Changing a minibinder against a HIT domain-containing protein, one design at a time

The target is a HIT domain-containing protein from Micrococcales, and the binder is an 85-residue minibinder.

Target sequence: MPTLFERIIAREIPGRFVWSDPVCVGFLTITPITPGHILIVPRTPVDHWLDAPDDLMNHLVASARTVGRAQLAEFGGERSGLVVQGYGVPHLHLHVFASSGPEDFERLDAAEADGDDLDAAADRLRRRLLADGASGAVADQA

Starting binder, the first baseline: MSFRDSFEFARRFRRASPEEAADLLEELARRAEEDEEPARRLRAYARRMRRSGGSARREFRRFFREMARRFDNEFAFFAQAVLYQ

Modelled complex:
């Protein structure tokens, strides 16, 4: 059976995409640690990051770095956080989020955000990534 | 049932009190045949939640990790949606 993230990529489950290229997508989590918290997800449903081919993993990290710069520029923060965990959905995903303290890394089970706040964060990230000329930037979900 | 409906049902579960969560687990179990393994696991967990309240509720990540690992069907999808972060 396809994973939850395969269903989101196929648009059978809603997602607020800010990044899309031939290799991966980036969409907002519904439980952001900080505004604009993105999951970078390969289109191929590799589960564990150690099983990903090197070139796939390198692409995901490069995408995450580009999004991370946009997050800090748009929402503030002191550092970009990057986490790979994988205990929930068996489909590799990189958490990337702006952070101003180590306590943010203890909050990967944060509360669900309001949909209007998620929409606004997605719009801000899309505009920033487009203005930066990022190769995976998307104009709109629609 | 659509995957979108299943996803929204999982979001309700994450927000529910222990008693509401138990009711949701029983509703999900009714979609399976009574003796199917996923249904038995869901009903057993609902019973633990009614008996033990918050402590059983806090174990939901462990419960659903096993469901997602063990099955390759709509119950595994529900488990992923509950665990989604």
């Amino acid at each position: 059976m396809p994973t939850l993230f395969e269903r989101i990529i196929a648009r059978e489950i809603p997602g607020r995409f800010v990044w899309s290229d031939p290799v991966c997508v980036g969409f907002l989590t519904i439980t952001p640690i900080t505004p604009g918290h993105i999951l970078i997800v390969p289109r191929t449903p590799v589960d564990h990051w150690l099983d990903a081919p090197d070139d796939l993993m390198n692409h995901l990290v490069a995408s995450a770095r580009t999004v991370g710069r946009a997050q800090l520029a748009e929402f503030g923060g002191e550092r970009s956080g990057l986490v790979v965990q994988g205990y929930g959905v068996p489909h590799l995903h990189l958490h990337v989020f702006a952070s101003s303290g180590p306590e943010d890394f203890e909050r990967l089970d944060a509360a669900e955000a309001d949909g209007d706040d998620l929409d606004a964060a997605a719009d801000r990230l899309r505009r920033r990534l487009l203005a930066d000329g990022a190769s995976g930037a998307v104009a709109d979900q629609a | 049932m659509s995957f979108r409906d299943s996803f929204e049902f999982a979001r309700r579960f994450r927000r529910a009190s222990p008693e509401e969560a138990a009711d949701l687990l029983e509703e999900l179990a009714r979609r399976a045949e009574e003796d199917e393994e996923p249904a038995r696991r869901l009903r057993a967990y609902a019973r633990r939640m009614r008996r033990s309240g918050g402590s059983a509720r806090r174990e939901f990540r462990r419960f659903f990790r096993e469901m997602a690992r063990r099955f390759d069907n709509e119950f595994a999808f529900f488990a992923q949606a509950v665990l989604y972060q």

The structures and binding outcomes described here are all computer estimates, drawn from predicted interfaces, and none has been measured.

The first design carries one mutation, Q80Y, on helix 5 of the binder, and it is predicted to diminish binding severely. In the baseline, the Q80 side chain hydrogen-bonds to the backbone of target L4 and rests against target V89 and P90. With Y80 the model finds no placement it can trust, so no new contacts can be read. Tyrosine is polar too, but much bulkier, and probably does not fit where glutamine did. The baseline stays as it was.

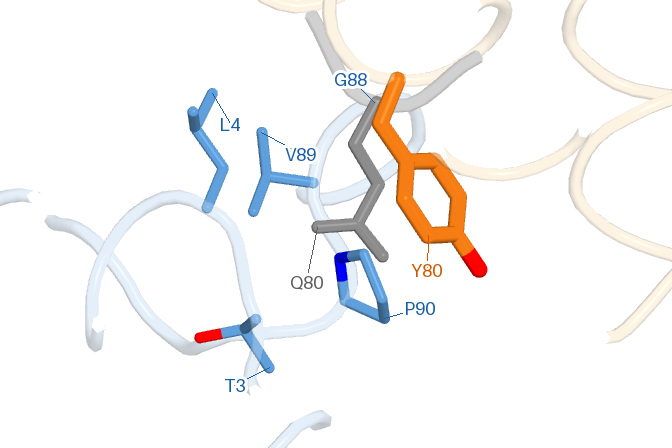
Q80Y on the binder, with the old side chain in gray, the new one in orange and target residues T3, L4, G88, V89 and P90 in blue. Throughout, dashed lines are the polar contacts of just the one model drawn; only those that persist from model to model count as bonds in the text.

Next come four mutations together: F3M, R4M and R11N on helix 1, and Q80H on helix 5. This design is expected to be a weaker binder, though the complex still forms in the model. M3 touches target M1 and R7 but loses I13, while M4 keeps P14 and adds I13. N11 loses the salt bridge R11 made with target E112, and H80 keeps P90 but not the hydrogen bond to L4. Losing a charge pair and a hydrogen bond may explain the drop, but the four changes cannot be separated. The baseline is unchanged.

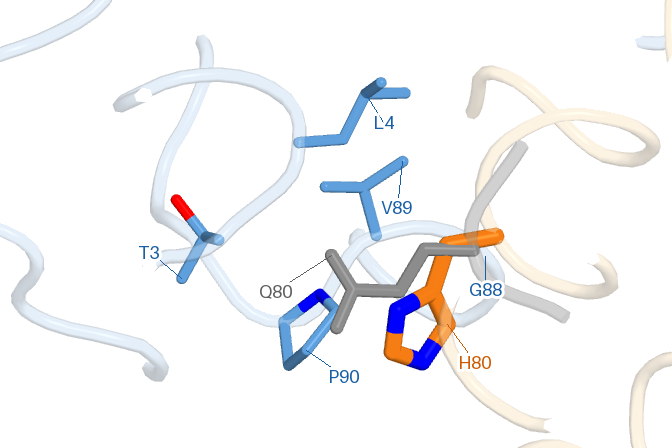
Q80H on the binder, shown with target residues T3, L4, G88, V89 and P90.

The following design combines R4S, R65Y, D72E and E74R, and the modelled interface deteriorates badly. In the baseline, R4 lies against target P14, R65 on helix 4 covers target Y87, and the D72 side chain, in a loop, hydrogen-bonds to the backbone of target M1. E74 has only a slight contact with M1. The variant gives no reliable pose, so what replaced these contacts is unknown, and no single mutation can be blamed. The starting binder remains the baseline.

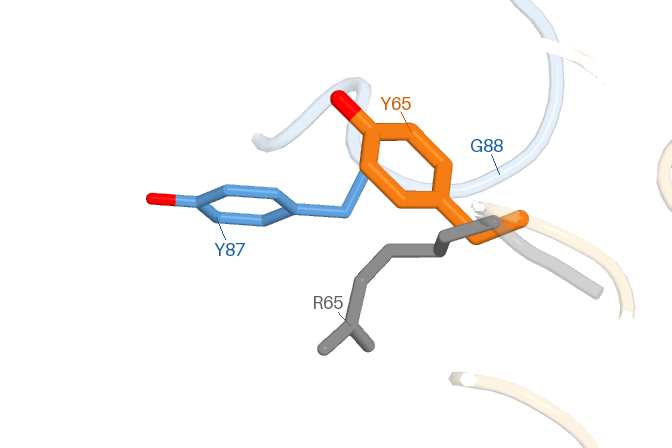
R65Y on the binder, laid onto the earlier design's pose, with target residues Y87 and G88.

F7Y, R14K, R61Y and Q80F are then tried as a group, and the design ranks far lower. F7 on helix 1 packs against target L4 and I13, R61 on helix 4 forms a salt bridge with target D109, and R14 has no steady partner. R61Y removes a positive charge facing an acidic residue, and Q80F removes a side chain able to hydrogen-bond to L4. Either could plausibly hurt, but the model offers no dependable structure to settle it. The baseline does not move.

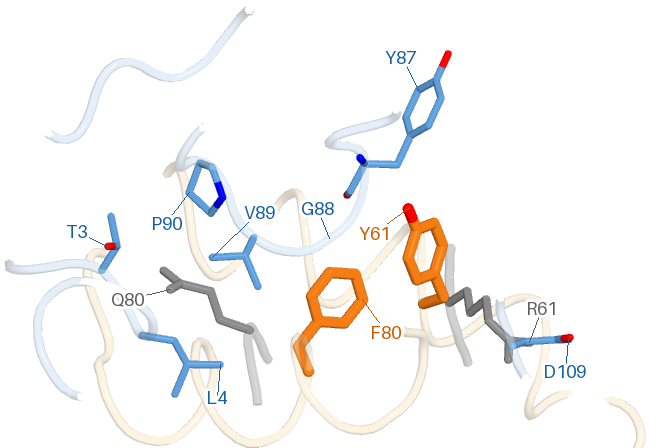
Q80F and R61Y on the binder, laid onto the earlier design's pose, with target residues T3, L4, Y87, G88, V89, P90 and D109.

R11K, alone on helix 1, is predicted to leave binding about the same. R11 pairs with target E112 and also packs on target I30; K11 keeps the salt bridge but not the packing. Since lysine is also positively charged, the preserved charge pair probably accounts for the small effect. With no gain, the mutation is not carried forward.

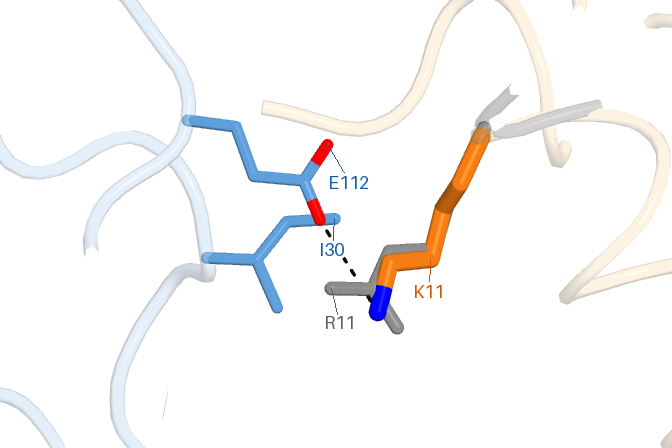
R11K on the binder, facing target residues I30 and E112.

Another group, F3D, R4W, R11H and R65F, also ranks level with the baseline. D3 swaps the contact with target I13 for a salt bridge with target R7, but it sits near E12, which has the same charge. W4 stays on P14, H11 hydrogen-bonds to E112, and F65 covers Y87 and G88. Elsewhere, binder R69 gains a salt bridge with target D47. Gains and losses may simply offset one another, and the set is not kept.

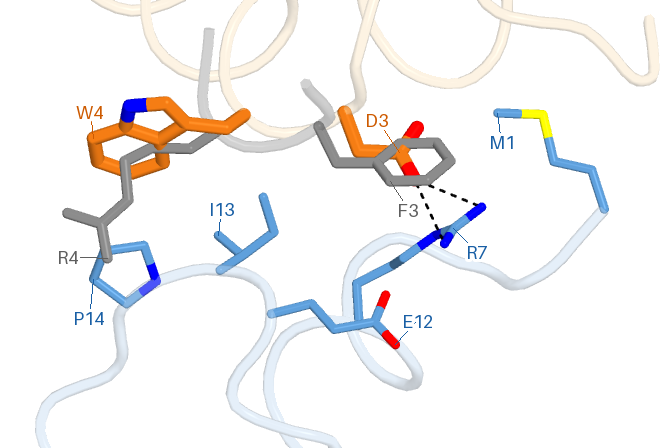
F3D and R4W on the binder, with target residues M1, R7, E12, I13 and P14.

F77K is a single mutation on helix 5, and it is predicted to diminish binding severely. F77 packs against target L4, R7 and I13, whereas K77 reaches only M1. The wider interface shifts too: F7 loses L4, and D72 loses its hydrogen bond to M1. A charged lysine is probably a poor replacement for an aromatic ring on a largely nonpolar patch, beside the positive charge of R7. The baseline keeps F77.

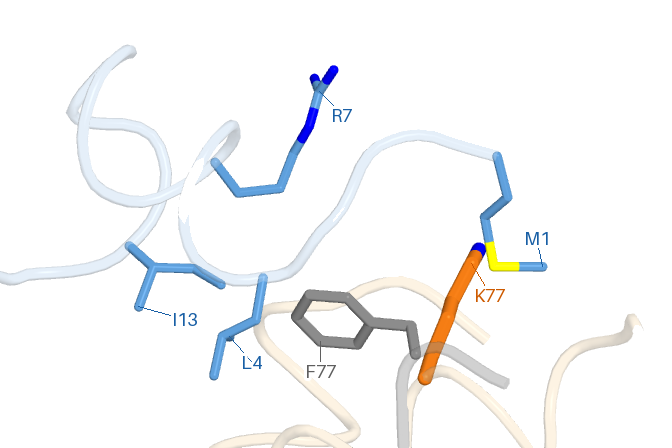
F77K on the binder, with target residues M1, L4, R7 and I13.

The next design joins R4F, R61I, Q80F and L83K, and is expected to be a much weaker binder. L83, on helix 5, packs on target G88 in the baseline, while R61 pairs with D109. The mutations place a charge where a nonpolar side chain sat and remove one where it had a partner, which may be costly. No trustworthy pose emerges, so the shares of blame stay unknown. The baseline stands.

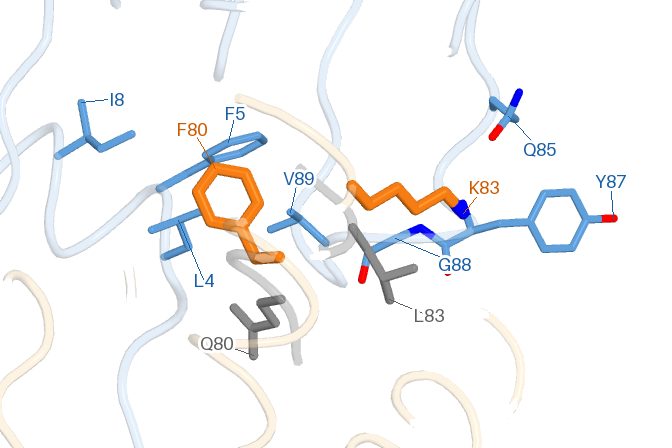
Q80F and L83K on the binder, laid onto the earlier design's pose, with target residues L4, F5, I8, Q85, Y87, G88 and V89.

R4K, F77W, A81H and Y84F come together next, and the modelled interface deteriorates sharply. In the baseline Y84, in the loop near the binder's end, is surrounded by target L4, F5, I8, F27, I30 and L39, and A81 lies close to L4. Larger side chains at 77 and 81 may crowd this region, but the uncertain model cannot confirm that or isolate the cause. Nothing is carried forward.

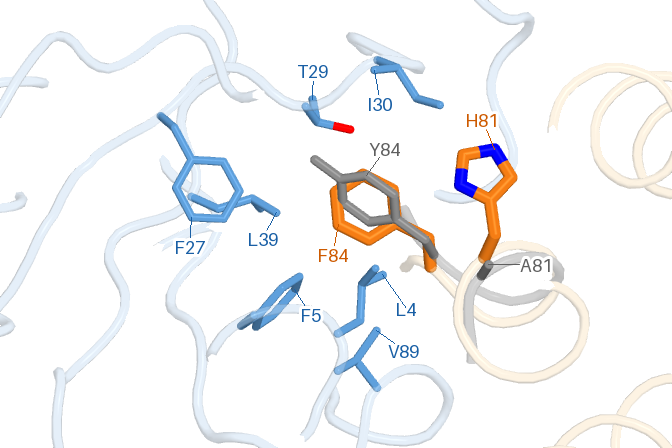
Y84F and A81H on the binder, with target residues L4, F5, F27, T29, I30, L39 and V89.

Q80V, tested alone, ranks far lower than the baseline. Valine is smaller than glutamine and nonpolar, so its side chain cannot make the hydrogen bond to the L4 backbone. That loss is a likely reason, although no confident arrangement is available to show what happens around V89 and P90. Q80 stays.

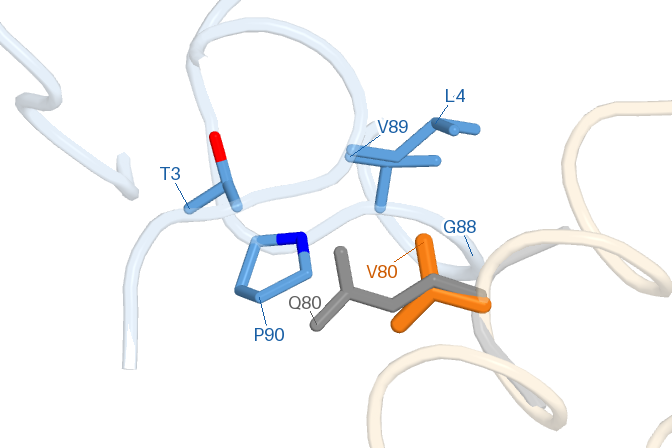
Q80V on the binder, laid onto the earlier design's pose, with target residues T3, L4, G88, V89 and P90.

E74W, near the start of helix 5, leaves predicted binding roughly where it was. Both E74 and W74 make only a slight contact with target M1, which fits the flat result. Binder Q85 gains backbone hydrogen bonds with target G88 and V89, while F3 loses I13. The baseline retains E74.

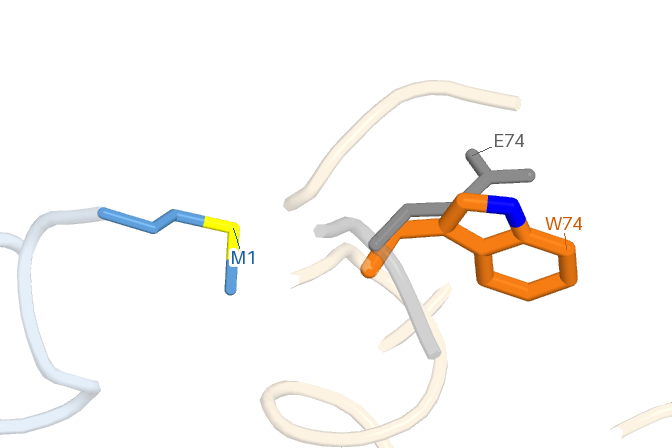
E74W on the binder, beside target residue M1.

F3M, A81M, Y84G and Q85M form the next design, which is predicted to diminish binding severely. Y84G strips away an aromatic side chain that touches six target residues, a plausible source of much of the damage. Q85 contacts T29 through its backbone and also packs on L108 and D109. The model does not settle on a pose, and the mutations were not tested separately. The baseline is kept.

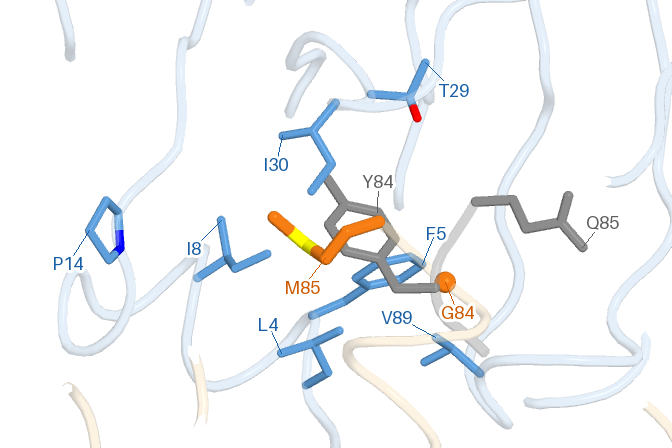
Q85M and Y84G on the binder, with target residues L4, F5, I8, P14, T29, I30 and V89.

With E74D, F77I, Q80D and L83N, all on helix 5, the design is again expected to be a far weaker binder. F77I gives up an aromatic ring, Q80D puts a negative charge in place of a neutral amide, and L83N puts a polar group where leucine met G88. Any of these could hurt, but there is no reliable structure to apportion the loss. The starting binder is still the baseline.

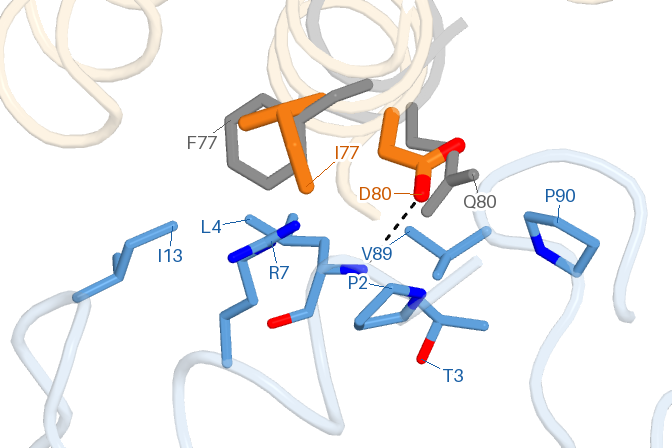
Q80D and F77I on the binder, with target residues P2, T3, L4, R7, I13, V89 and P90.

F7Y now appears by itself on helix 1, and it is predicted to boost binding. Y7 keeps its contact with target I13 and trades L4 for P14; Y84 also picks up T29. Tyrosine retains the aromatic ring and adds a polar hydroxyl, which may suit this spot, though no hydrogen bond from Y7 appears and the contacts only partly explain the gain. This design becomes the baseline, so Y7 is carried forward.

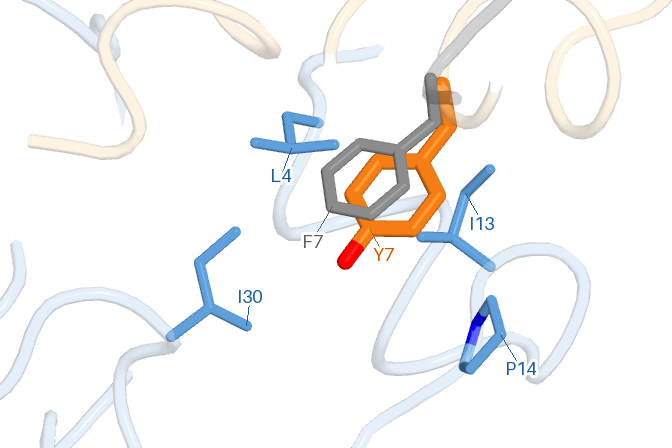
F7Y on the binder, with target residues L4, I13, P14 and I30.

Q80V returns, this time on the baseline containing Y7, and once more the design ranks far lower. Q80 had still been hydrogen-bonding to the L4 backbone and packing on V89 and P90. Valine cannot replace that hydrogen bond, and the model again yields no pose to rely on. The baseline with Y7 and Q80 remains.

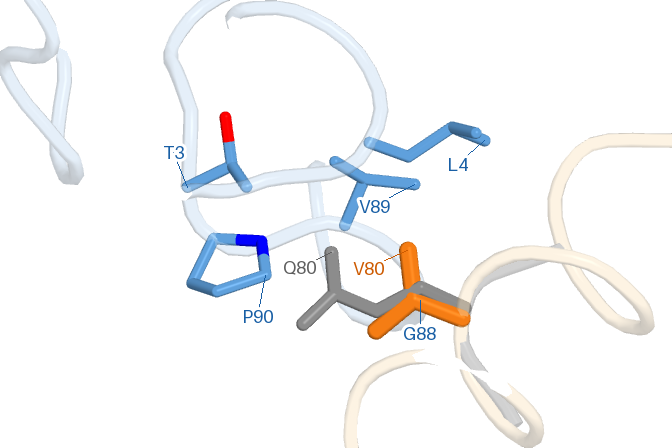
Q80V on the binder carrying Y7, laid onto the earlier design's pose, with target residues T3, L4, G88, V89 and P90.

The next design adds F3W, A44E, S55P and R65Y, and its modelled interface improves. W3 packs on target R7, E12 and I13, where F3 had met M1, P2 and R7. Y65 hydrogen-bonds to target Q85 and packs on Y87 and G88, where R65 had met only Y87. E44 and P55 touch no target residue. R11 loses its salt bridge with E112, while R57 gains contact with D109. Larger aromatic surface at 3 and 65 may help, but the gain belongs to the group. All four mutations join the baseline.

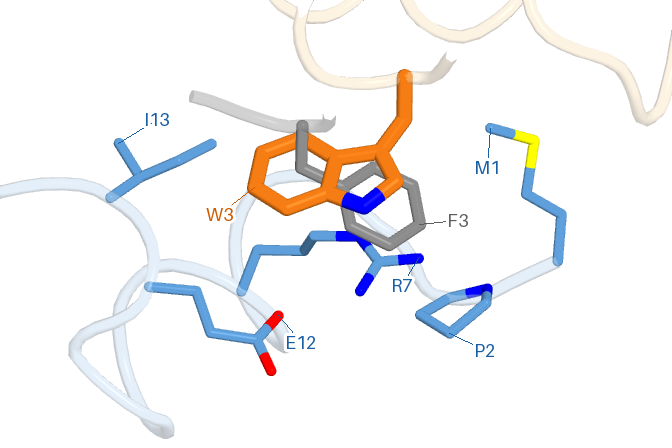
F3W on the binder, with target residues M1, P2, R7, E12 and I13.

That last design is the overall best, and it is predicted to bind far more strongly than the starting binder. It carries F3W, F7Y, A44E, S55P and R65Y.

Final binder: MSWRDSYEFARRFRRASPEEAADLLEELARRAEEDEEPARRLREYARRMRRSGGPARREFRRFFYEMARRFDNEFAFFAQAVLYQ

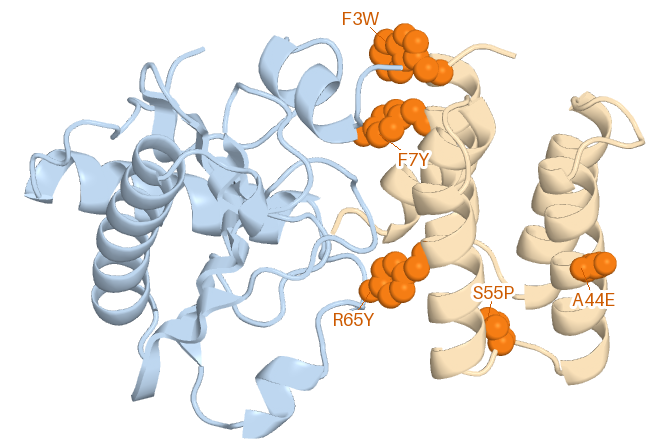
The whole final complex, with the target in pale blue, the binder in pale orange, and side chains that differ from the start as orange spheres.

What the predictions favor for this target is an aromatic, mostly nonpolar core ringed by positive charge. On helix 5, position 80 calls for glutamine: valine and tyrosine each failed alone, and histidine, phenylalanine and aspartate appeared only in weaker groups. Position 77 wants a nonpolar aromatic; lysine is clearly disfavored, while tryptophan and isoleucine failed only in company. Keeping Y84 and L83 is prudent, though neither was tested alone. On helix 1, tyrosine at 7 is the best-supported improvement. Tryptophan at 3 and tyrosine at 65 look promising, but only as part of a group, and Y65 also appeared in a failed one. Around the rim, arginines at 14, 15, 57, 61 and 69 face the target's acidic E112, D109 and D47, so positive side chains suit these places. Position 11 tolerates lysine, and position 74 tolerates tryptophan, so neither looks decisive. The main things to avoid are losing the hydrogen bond from position 80 to the L4 backbone and putting a charge at position 77.